The target was isoform 3 of interleukin-1 receptor antagonist, a natural brake on inflammatory signalling. Its site combined several strands with neighbouring loops, and our 84-residue minibinder met it mainly through its first helix.

Target sequence: MALADLYEEGGGGGGEGEDNADSKETICRPSGRKSSKMQAFRIWDVNQKTFYLRNNQLVAGYLQGPNVNLEEKIDVVPIEPHALFLGIHGGKMCLSCVKSGDETRLQLEAVNITDLSENRKQDKRFAFIRSDSGPTTSFESAACPGWFLCTAMEADQPVSLTNMPDEGVMVTKFYFQEDE

Starting binder, our first baseline: SNAGGFEVIVRFTRRERNGRPYWKPTVRLRPVPGADLSKSTYRQLAIILYQLRRQIARELPELSDAEVAEIMADLRRQVARLLQ

In silico complex, binder last:
């Protein structure tokens, strides 16, 4: 669905109807049907923040104008039954959960998700456990049980992990949809 | 199918910022006549909101992040009311 179909060009300068109205109304019906042939997914949190890369770090925020094209799609490879690998679309980096001393963090590793899938690598740091709760999904680290993929409430903060998913400080609920 | 069960109604109102006019959208969701508002419909609405967010950001780059967030928060409230 394109907003151009929703947006009347009268304000742009046809001049005939001109901009004498404070409002204009357009009705459109968005498509609810998606193709399921792609392995890549679009992922967004419940506040509609999307993922993008900034300084080689995965960040969640609101992309505007031409920056909308910077949104990263996520490759998903299932491991079965509810476990999966998550990679940045393009096959160059995967999401990884690591614990070092007292710190538990999300990182991007330069690993091809296809190599993980073909070798059935057993390194838990790349595995997430998917759990659905109604229309939303959460992703728990297999390597760091109790730690969940999350975004901050504030825009343009790093995607990270939290061990307090129910406290309302971080957002741990996502929607995802196979790319059309 | 494109029937989805919902219509998206966009109304543009004229606003000013620093003496410059711009168009601010107000977006309303309306079920098509006969639409089934089951729990499975919530996921369809979530996809619609995602698509709308991307389209608003692409087509109306003059809106601030705060304005887009407000539009989306209002849409989330509408979804909650539709699914009561």
């Amino acid at each position: 669905m394109a907003l151009a179909d929703l947006y009347e060009e009268g304000g742009g300068g046809g001049g005939e109807g001109e901009d004498n109205a404070d409002s204009k109304e357009t009705i459109c019906r968005p498509s609810g049907r998606k193709s399921s042939k792609m392995q890549a997914f679009r992922i967004w949190d419940v506040n509609q923040k999307t993922f993008y890369l900034r300084n080689n770090q995965l960040v969640a925020g609101y992309l505007q104008g031409p920056n909308v094209n910077l949104e990263e799609k996520i490759d998903v490879v299932p491991i079965e039954p509810h476990a999966l690998f998550l990679g940045i679309h393009g096959g160059k980096m995967c999401l990884s959960c690591v614990k070092s001393g007292d710190e538990t963090r999300l990182q991007l590793e330069a690993v091809n998700i296809t190599d993980l899938s073909e070798n059935r690598k057993q390194d838990k740091r790349f595995a997430f456990i998917r759990s659905d709760s109604g229309p939303t999904t959460s992703f728990e680290s297999a390597a760091c049980p109790g730690w969940f993929l999350c975004t901050a409430m504030e825009a343009d903060q790093p995607v990270s992990l939290t061990n307090m998913p129910d406290e309302g400080v971080m957002v741990t609920k996502f929607y995802f949809q196979e790319d059309e | 199918s494109n029937a989805g069960g919902f219509e998206v109604i966009v109304r543009f109102t004229r606003r000013e910022r620093n003496g410059r006019p711009y168009w601010k959208p107000t977006v309303r969701l309306r079920p098509v006549p006969g639409a089934d508002l089951s729990k499975s419909t919530y996921r369809q609405l979530a996809i619609i909101l995602y698509q709308l967010r991307r389209q608003i950001a692409r087509e109306l780059p003059e809106l601030s992040d705060a304005e887009v967030a407000e539009i989306m928060a209002d849409l989330r409230r509408q979804v909650a009311r539709l699914l009561q």

Every complex here was modelled, and every binding outcome was predicted from those models rather than measured.

## Design 1: R43E+A57I

Binder R43 hydrogen-bonded to target F176 and Q177, while binder A57 touched target Q64 and G65. Predicted affinity fell sharply. No reliable pose emerged; charge reversal or crowding could have been responsible.

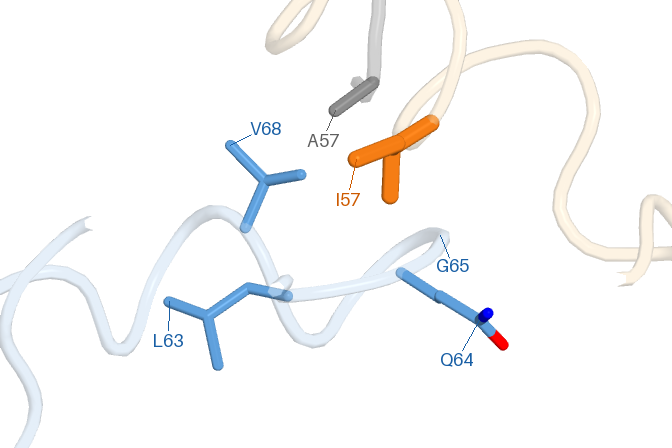
A57I near target L63, Q64, G65 and V68, with the old side chain gray, the new orange and target residues blue. Dashes in these pictures mark polar contacts in a single prediction; the discussion ignores those that don't recur across predictions.

## Design 2: W23H+A46F

Binder A46 rested against target Y175, whereas binder W23 had no lasting target contact. The pair ranked lower, with its placement uncertain. Phenylalanine may have been too bulky, or losing tryptophan may have unsettled the fold.

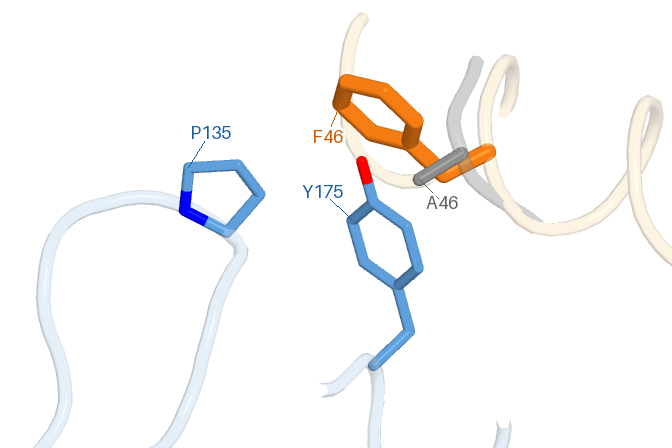
A46F beside target P135 and Y175.

## Design 3: Y42I+Y50R

Binder Y42 touched target P135. Binder Y50 lay against target W44 and T50 and hydrogen-bonded to target R42 and E71. Replacing both was predicted to be very damaging. The complex was unresolved, but an arginine beside target R42 would plausibly be repelled.

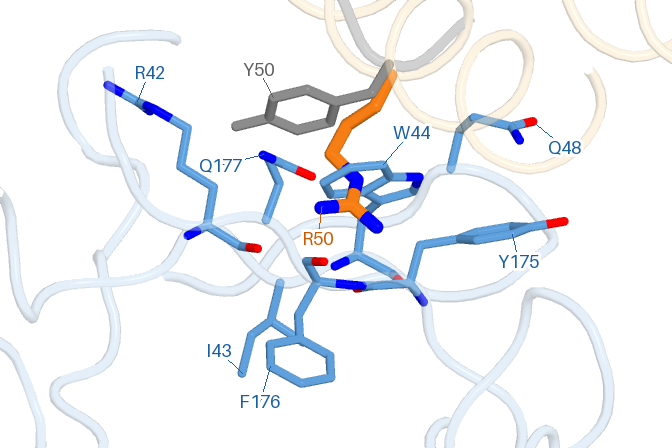
Y50R overlaid on the baseline pose, with target R42, I43, W44, Q48, Y175, F176 and Q177.

## Design 4: L60M

L60, in a binder loop, made no consistent contact with the target. Methionine was expected to hurt. With no dependable pose, the contacts offered no explanation.

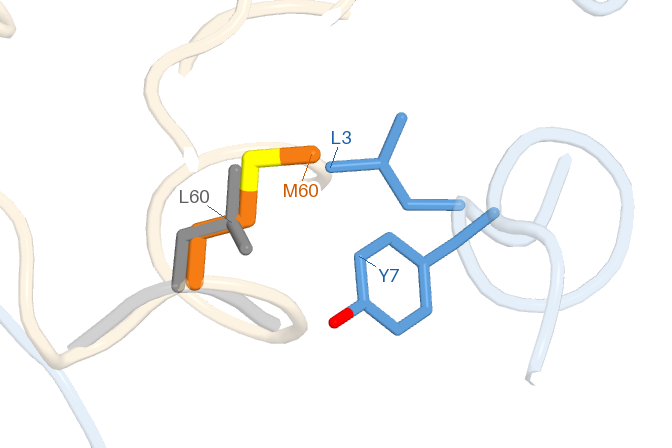
L60M overlaid on the baseline pose, with target L3 and Y7.

## Design 5: I9K+R53K

I9, on a binder strand, lacked a regular target partner; binder R53 met target Y62 and the backbone of target L63. Predicted affinity fell. The placement was unclear, though lysine might have disturbed the strand or missed arginine's hydrogen bond.

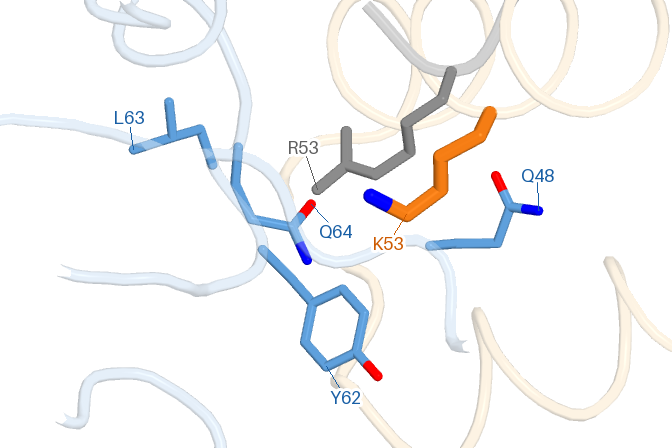
R53K among target Q48, Y62, L63 and Q64.

## Design 6: I9S+L60M

Neither binder I9 nor L60 held steadily to the target. This pair ranked far higher and became the baseline. The binder shifted, its M60 backbone hydrogen-bonding to target Q64 and its D65 reaching target A155. Since L60M alone had ranked lower, serine apparently made the difference, perhaps indirectly through the fold. Whether it needed methionine remained open.

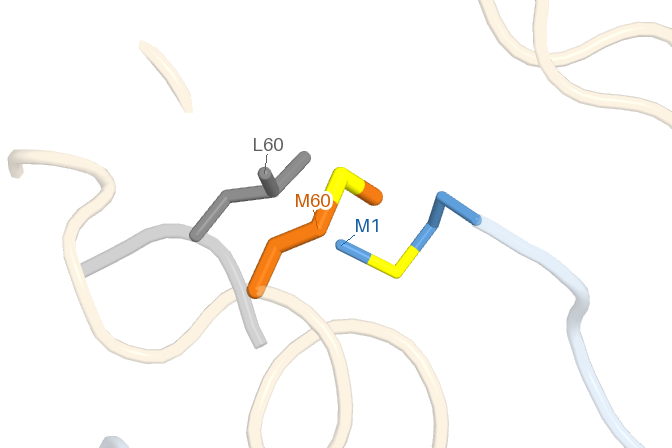
L60M near target M1, with the old binder overlaid on the new pose.

## Design 7: Q51E+M72S

Binder Q51 had no stable target contact, and M72, on the binder's second helix, leaned on target Q48. The mutations were predicted to be harmful. Binder E51 gained a salt bridge to target R42, and binder S72 a hydrogen bond to target N47. Losses elsewhere, including binder I47's packing against target W44, may have outweighed both.

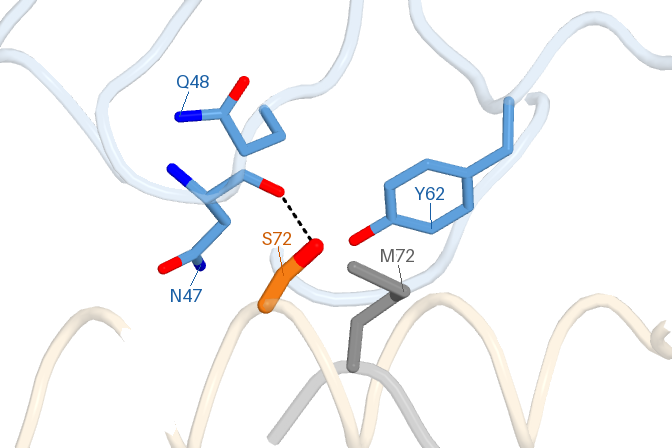
M72S with target N47, Q48 and Y62.

## Design 8: A46E+M60N

Binder A46 sat against target Y175, and binder M60's backbone bonded to target Q64. Predicted affinity fell steeply. Glutamate still met the tyrosine, but asparagine only grazed the glutamine. Placing charge against a ring and losing the loop's bond were both possible costs.

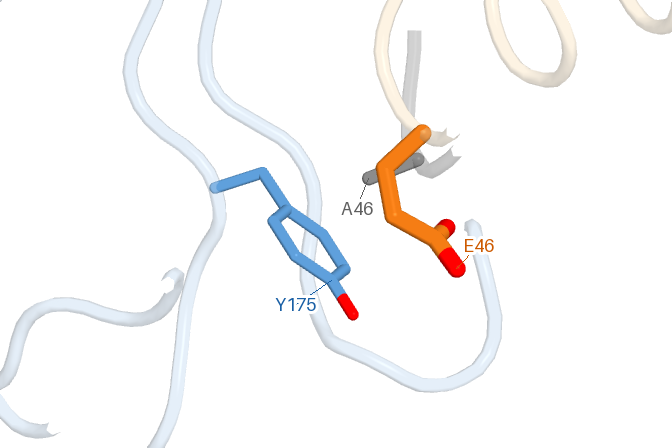
A46E beside target Y175.

## Design 9: G4K+L63F

In the binder's loops, G4 brushed target Y7, and L63's backbone bonded to target Q64. The design ranked far lower. That bond survived, but the binder adopted a different pose, suggesting that one or both larger side chains had altered its fit.

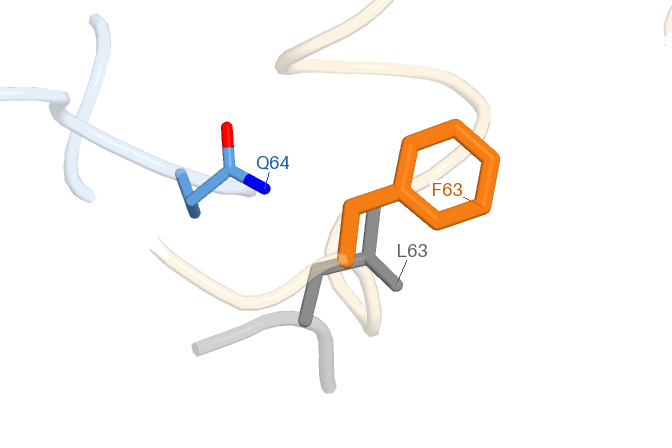
L63F beside target Q64.

## Design 10: Y42E

Binder Y42 lay against target P135. With glutamate there, predicted affinity rose, and we had a new baseline. The proline contact persisted, while binder R43, L49 and P61 made new interactions with target Q177, Q48 and G65, respectively. Others disappeared, including binder M60's hydrogen bond, so the benefit may have come from overall repositioning.

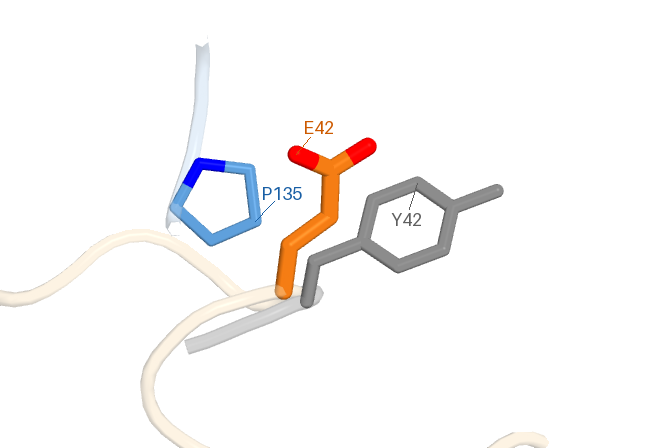
Y42E beside target P135.

## Design 11: R43Y+Y50I

Binder R43 now hydrogen-bonded to target P135, F176 and Q177, while binder Y50 still bridged target R42 and E71. These mutations were expected to hurt badly. No trustworthy complex formed, probably because two sets of hydrogen-bonding groups had changed at once.

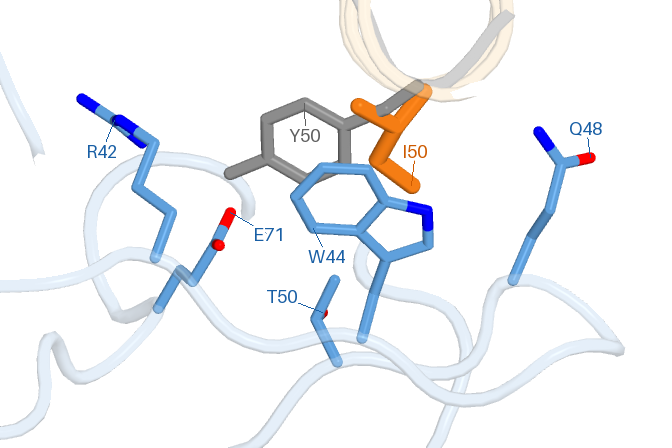
Y50I overlaid on the baseline pose, with target R42, W44, Q48, T50 and E71.

## Design 12: D65Q

Binder D65 only skimmed target Y62 and Q64. Glutamine was predicted to be harmless, and the baseline stayed. It settled against target Y62, while binder M60 regained its bond and binder P61 left target G65, apparently an even trade.

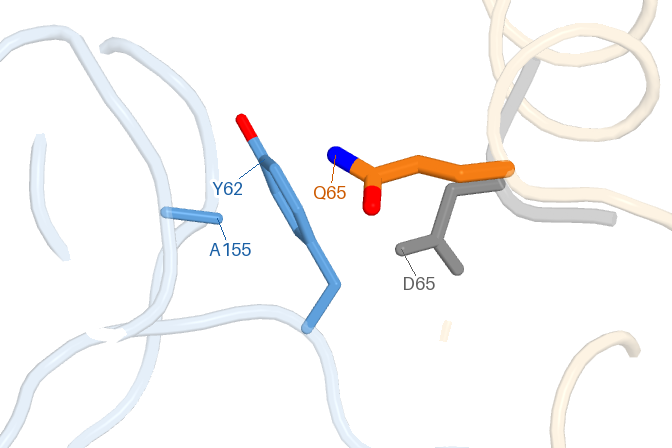
D65Q with target Y62 and A155, overlaid in the new pose.

## Design 13: R54F+D65I

Binder R54 formed a salt bridge with target E71 but sat near the positive target R42; binder D65 grazed target Y62 and Q64. Predicted affinity hardly moved. Phenylalanine met target V68, and isoleucine target Y62. New packing and less repulsion may have offset the lost salt bridge.

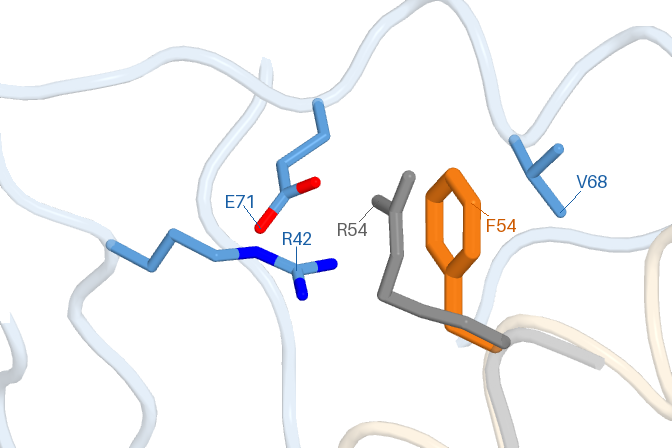
R54F with target R42, V68 and E71, overlaid in the new pose.

## Design 14: Y50R+A57E

Binder Y50 nestled among target R42, W44, T50 and E71, and binder A57 shared a backbone hydrogen bond with target G65. The pair ranked far lower and gave no reliable pose. Every replacement of this tyrosine had fared similarly, which suggested an anchor, although each came with another mutation.

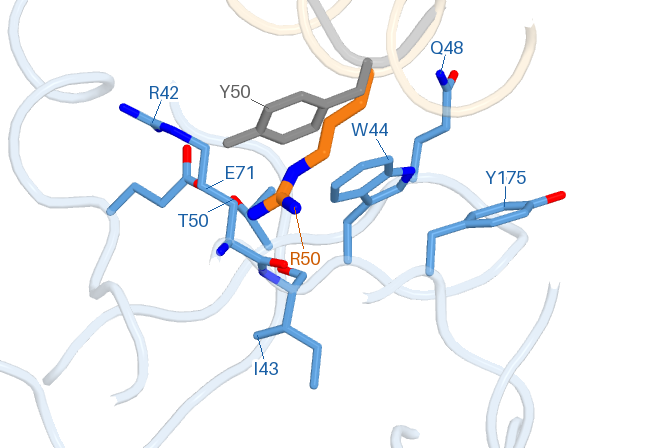
Y50R overlaid on the baseline pose, with target R42, I43, W44, Q48, T50, E71 and Y175.

## Design 15: I47K

Binder I47 pressed against target Q177. Lysine was predicted to be damaging. It scarcely reached target Q177 and E178, and binder R43 and L49 each lost a hydrogen bond. A branched, nonpolar side chain seemed to seat this helix better than a flexible, charged one.

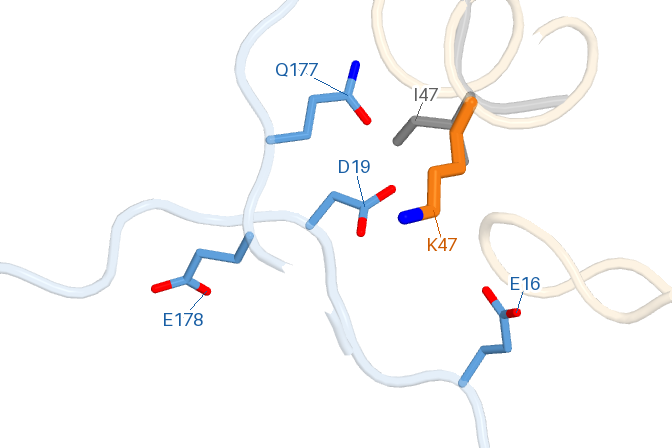
I47K with target E16, D19, Q177 and E178, overlaid in the new pose.

## Design 16: G4A

Binder G4 had no persistent target partner. Alanine left predicted affinity about level. It found no partner either, so an extra methyl probably mattered little.

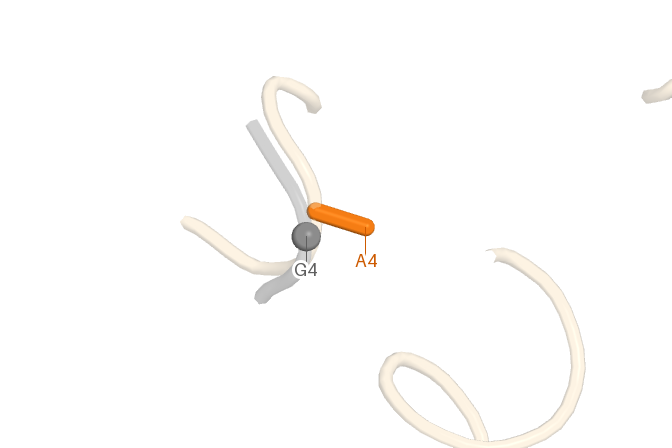
G4A, with no target residue close enough to draw.

## Design 17: D65I

Binder D65 lay at the fringe of target Y62 and Q64. Isoleucine was predicted to be tolerated, without displacing the baseline. Like glutamine, it packed against target Y62 as binder P61 lost its contact. This also suggested that R54F had been roughly neutral in design 13.

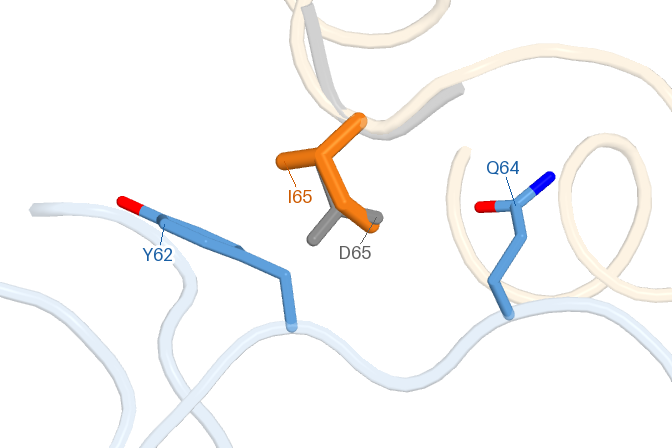
D65I with target Y62 and Q64, overlaid in the new pose.

## Design 18: R54D+P61T

Binder R54 paired with target E71, and binder P61 rested on target G65. Predicted affinity fell heavily. Aspartate put negative charge beside target E71, threonine lost the loop contact, and binder Y50 lost its bond to target R42. Since phenylalanine had been tolerated, repulsion or the altered loop seemed likelier causes than the missing salt bridge.

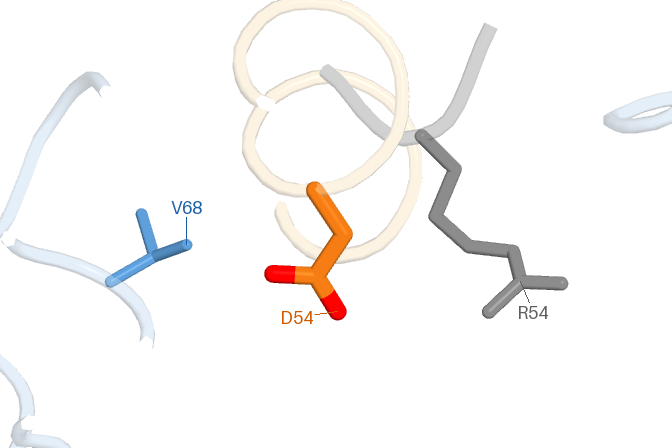
R54D with target V68, overlaid in the new pose.

## What the predictions favored

Design 10 ranked highest, far above the start, and carried I9S+Y42E+L60M.

Its sequence: SNAGGFEVSVRFTRRERNGRPYWKPTVRLRPVPGADLSKSTERQLAIILYQLRRQIAREMPELSDAEVAEIMADLRRQVARLLQ

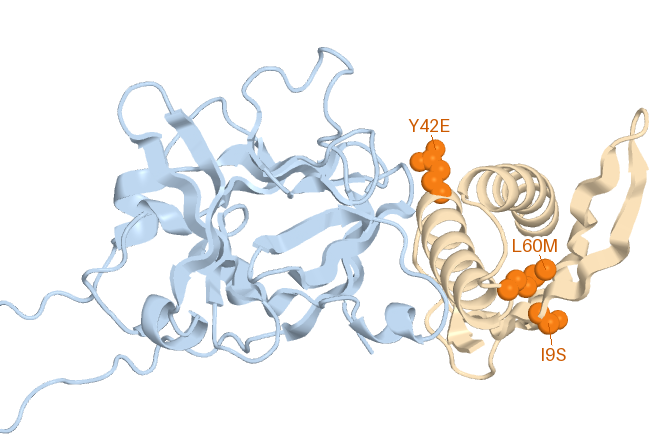
The final complex, with the target pale blue, the binder pale orange and the side chains of I9S+Y42E+L60M as orange spheres.

So what did this target want? The predictions favored a binder helix with tyrosine at 50, whose ring packed against target W44 and whose hydroxyl could link target R42 and E71. Binder arginines at 43 and 53 supplied hydrogen bonds around target Q177 and Q48, and small alanines at binder positions 46 and 57 appeared to allow a close approach. All these preferences were inferred from paired mutations.

Single mutations spoke more directly, favoring glutamate over tyrosine at binder position 42 and isoleucine over lysine at 47. Away from that helix, serine at 9 was favored alongside methionine at 60. Binder position 54 accepted arginine or phenylalanine, and 65 accepted acidic, polar or nonpolar side chains. The predictions argued against replacing binder R43 or Y50, enlarging those alanines, or placing an acid beside target E71.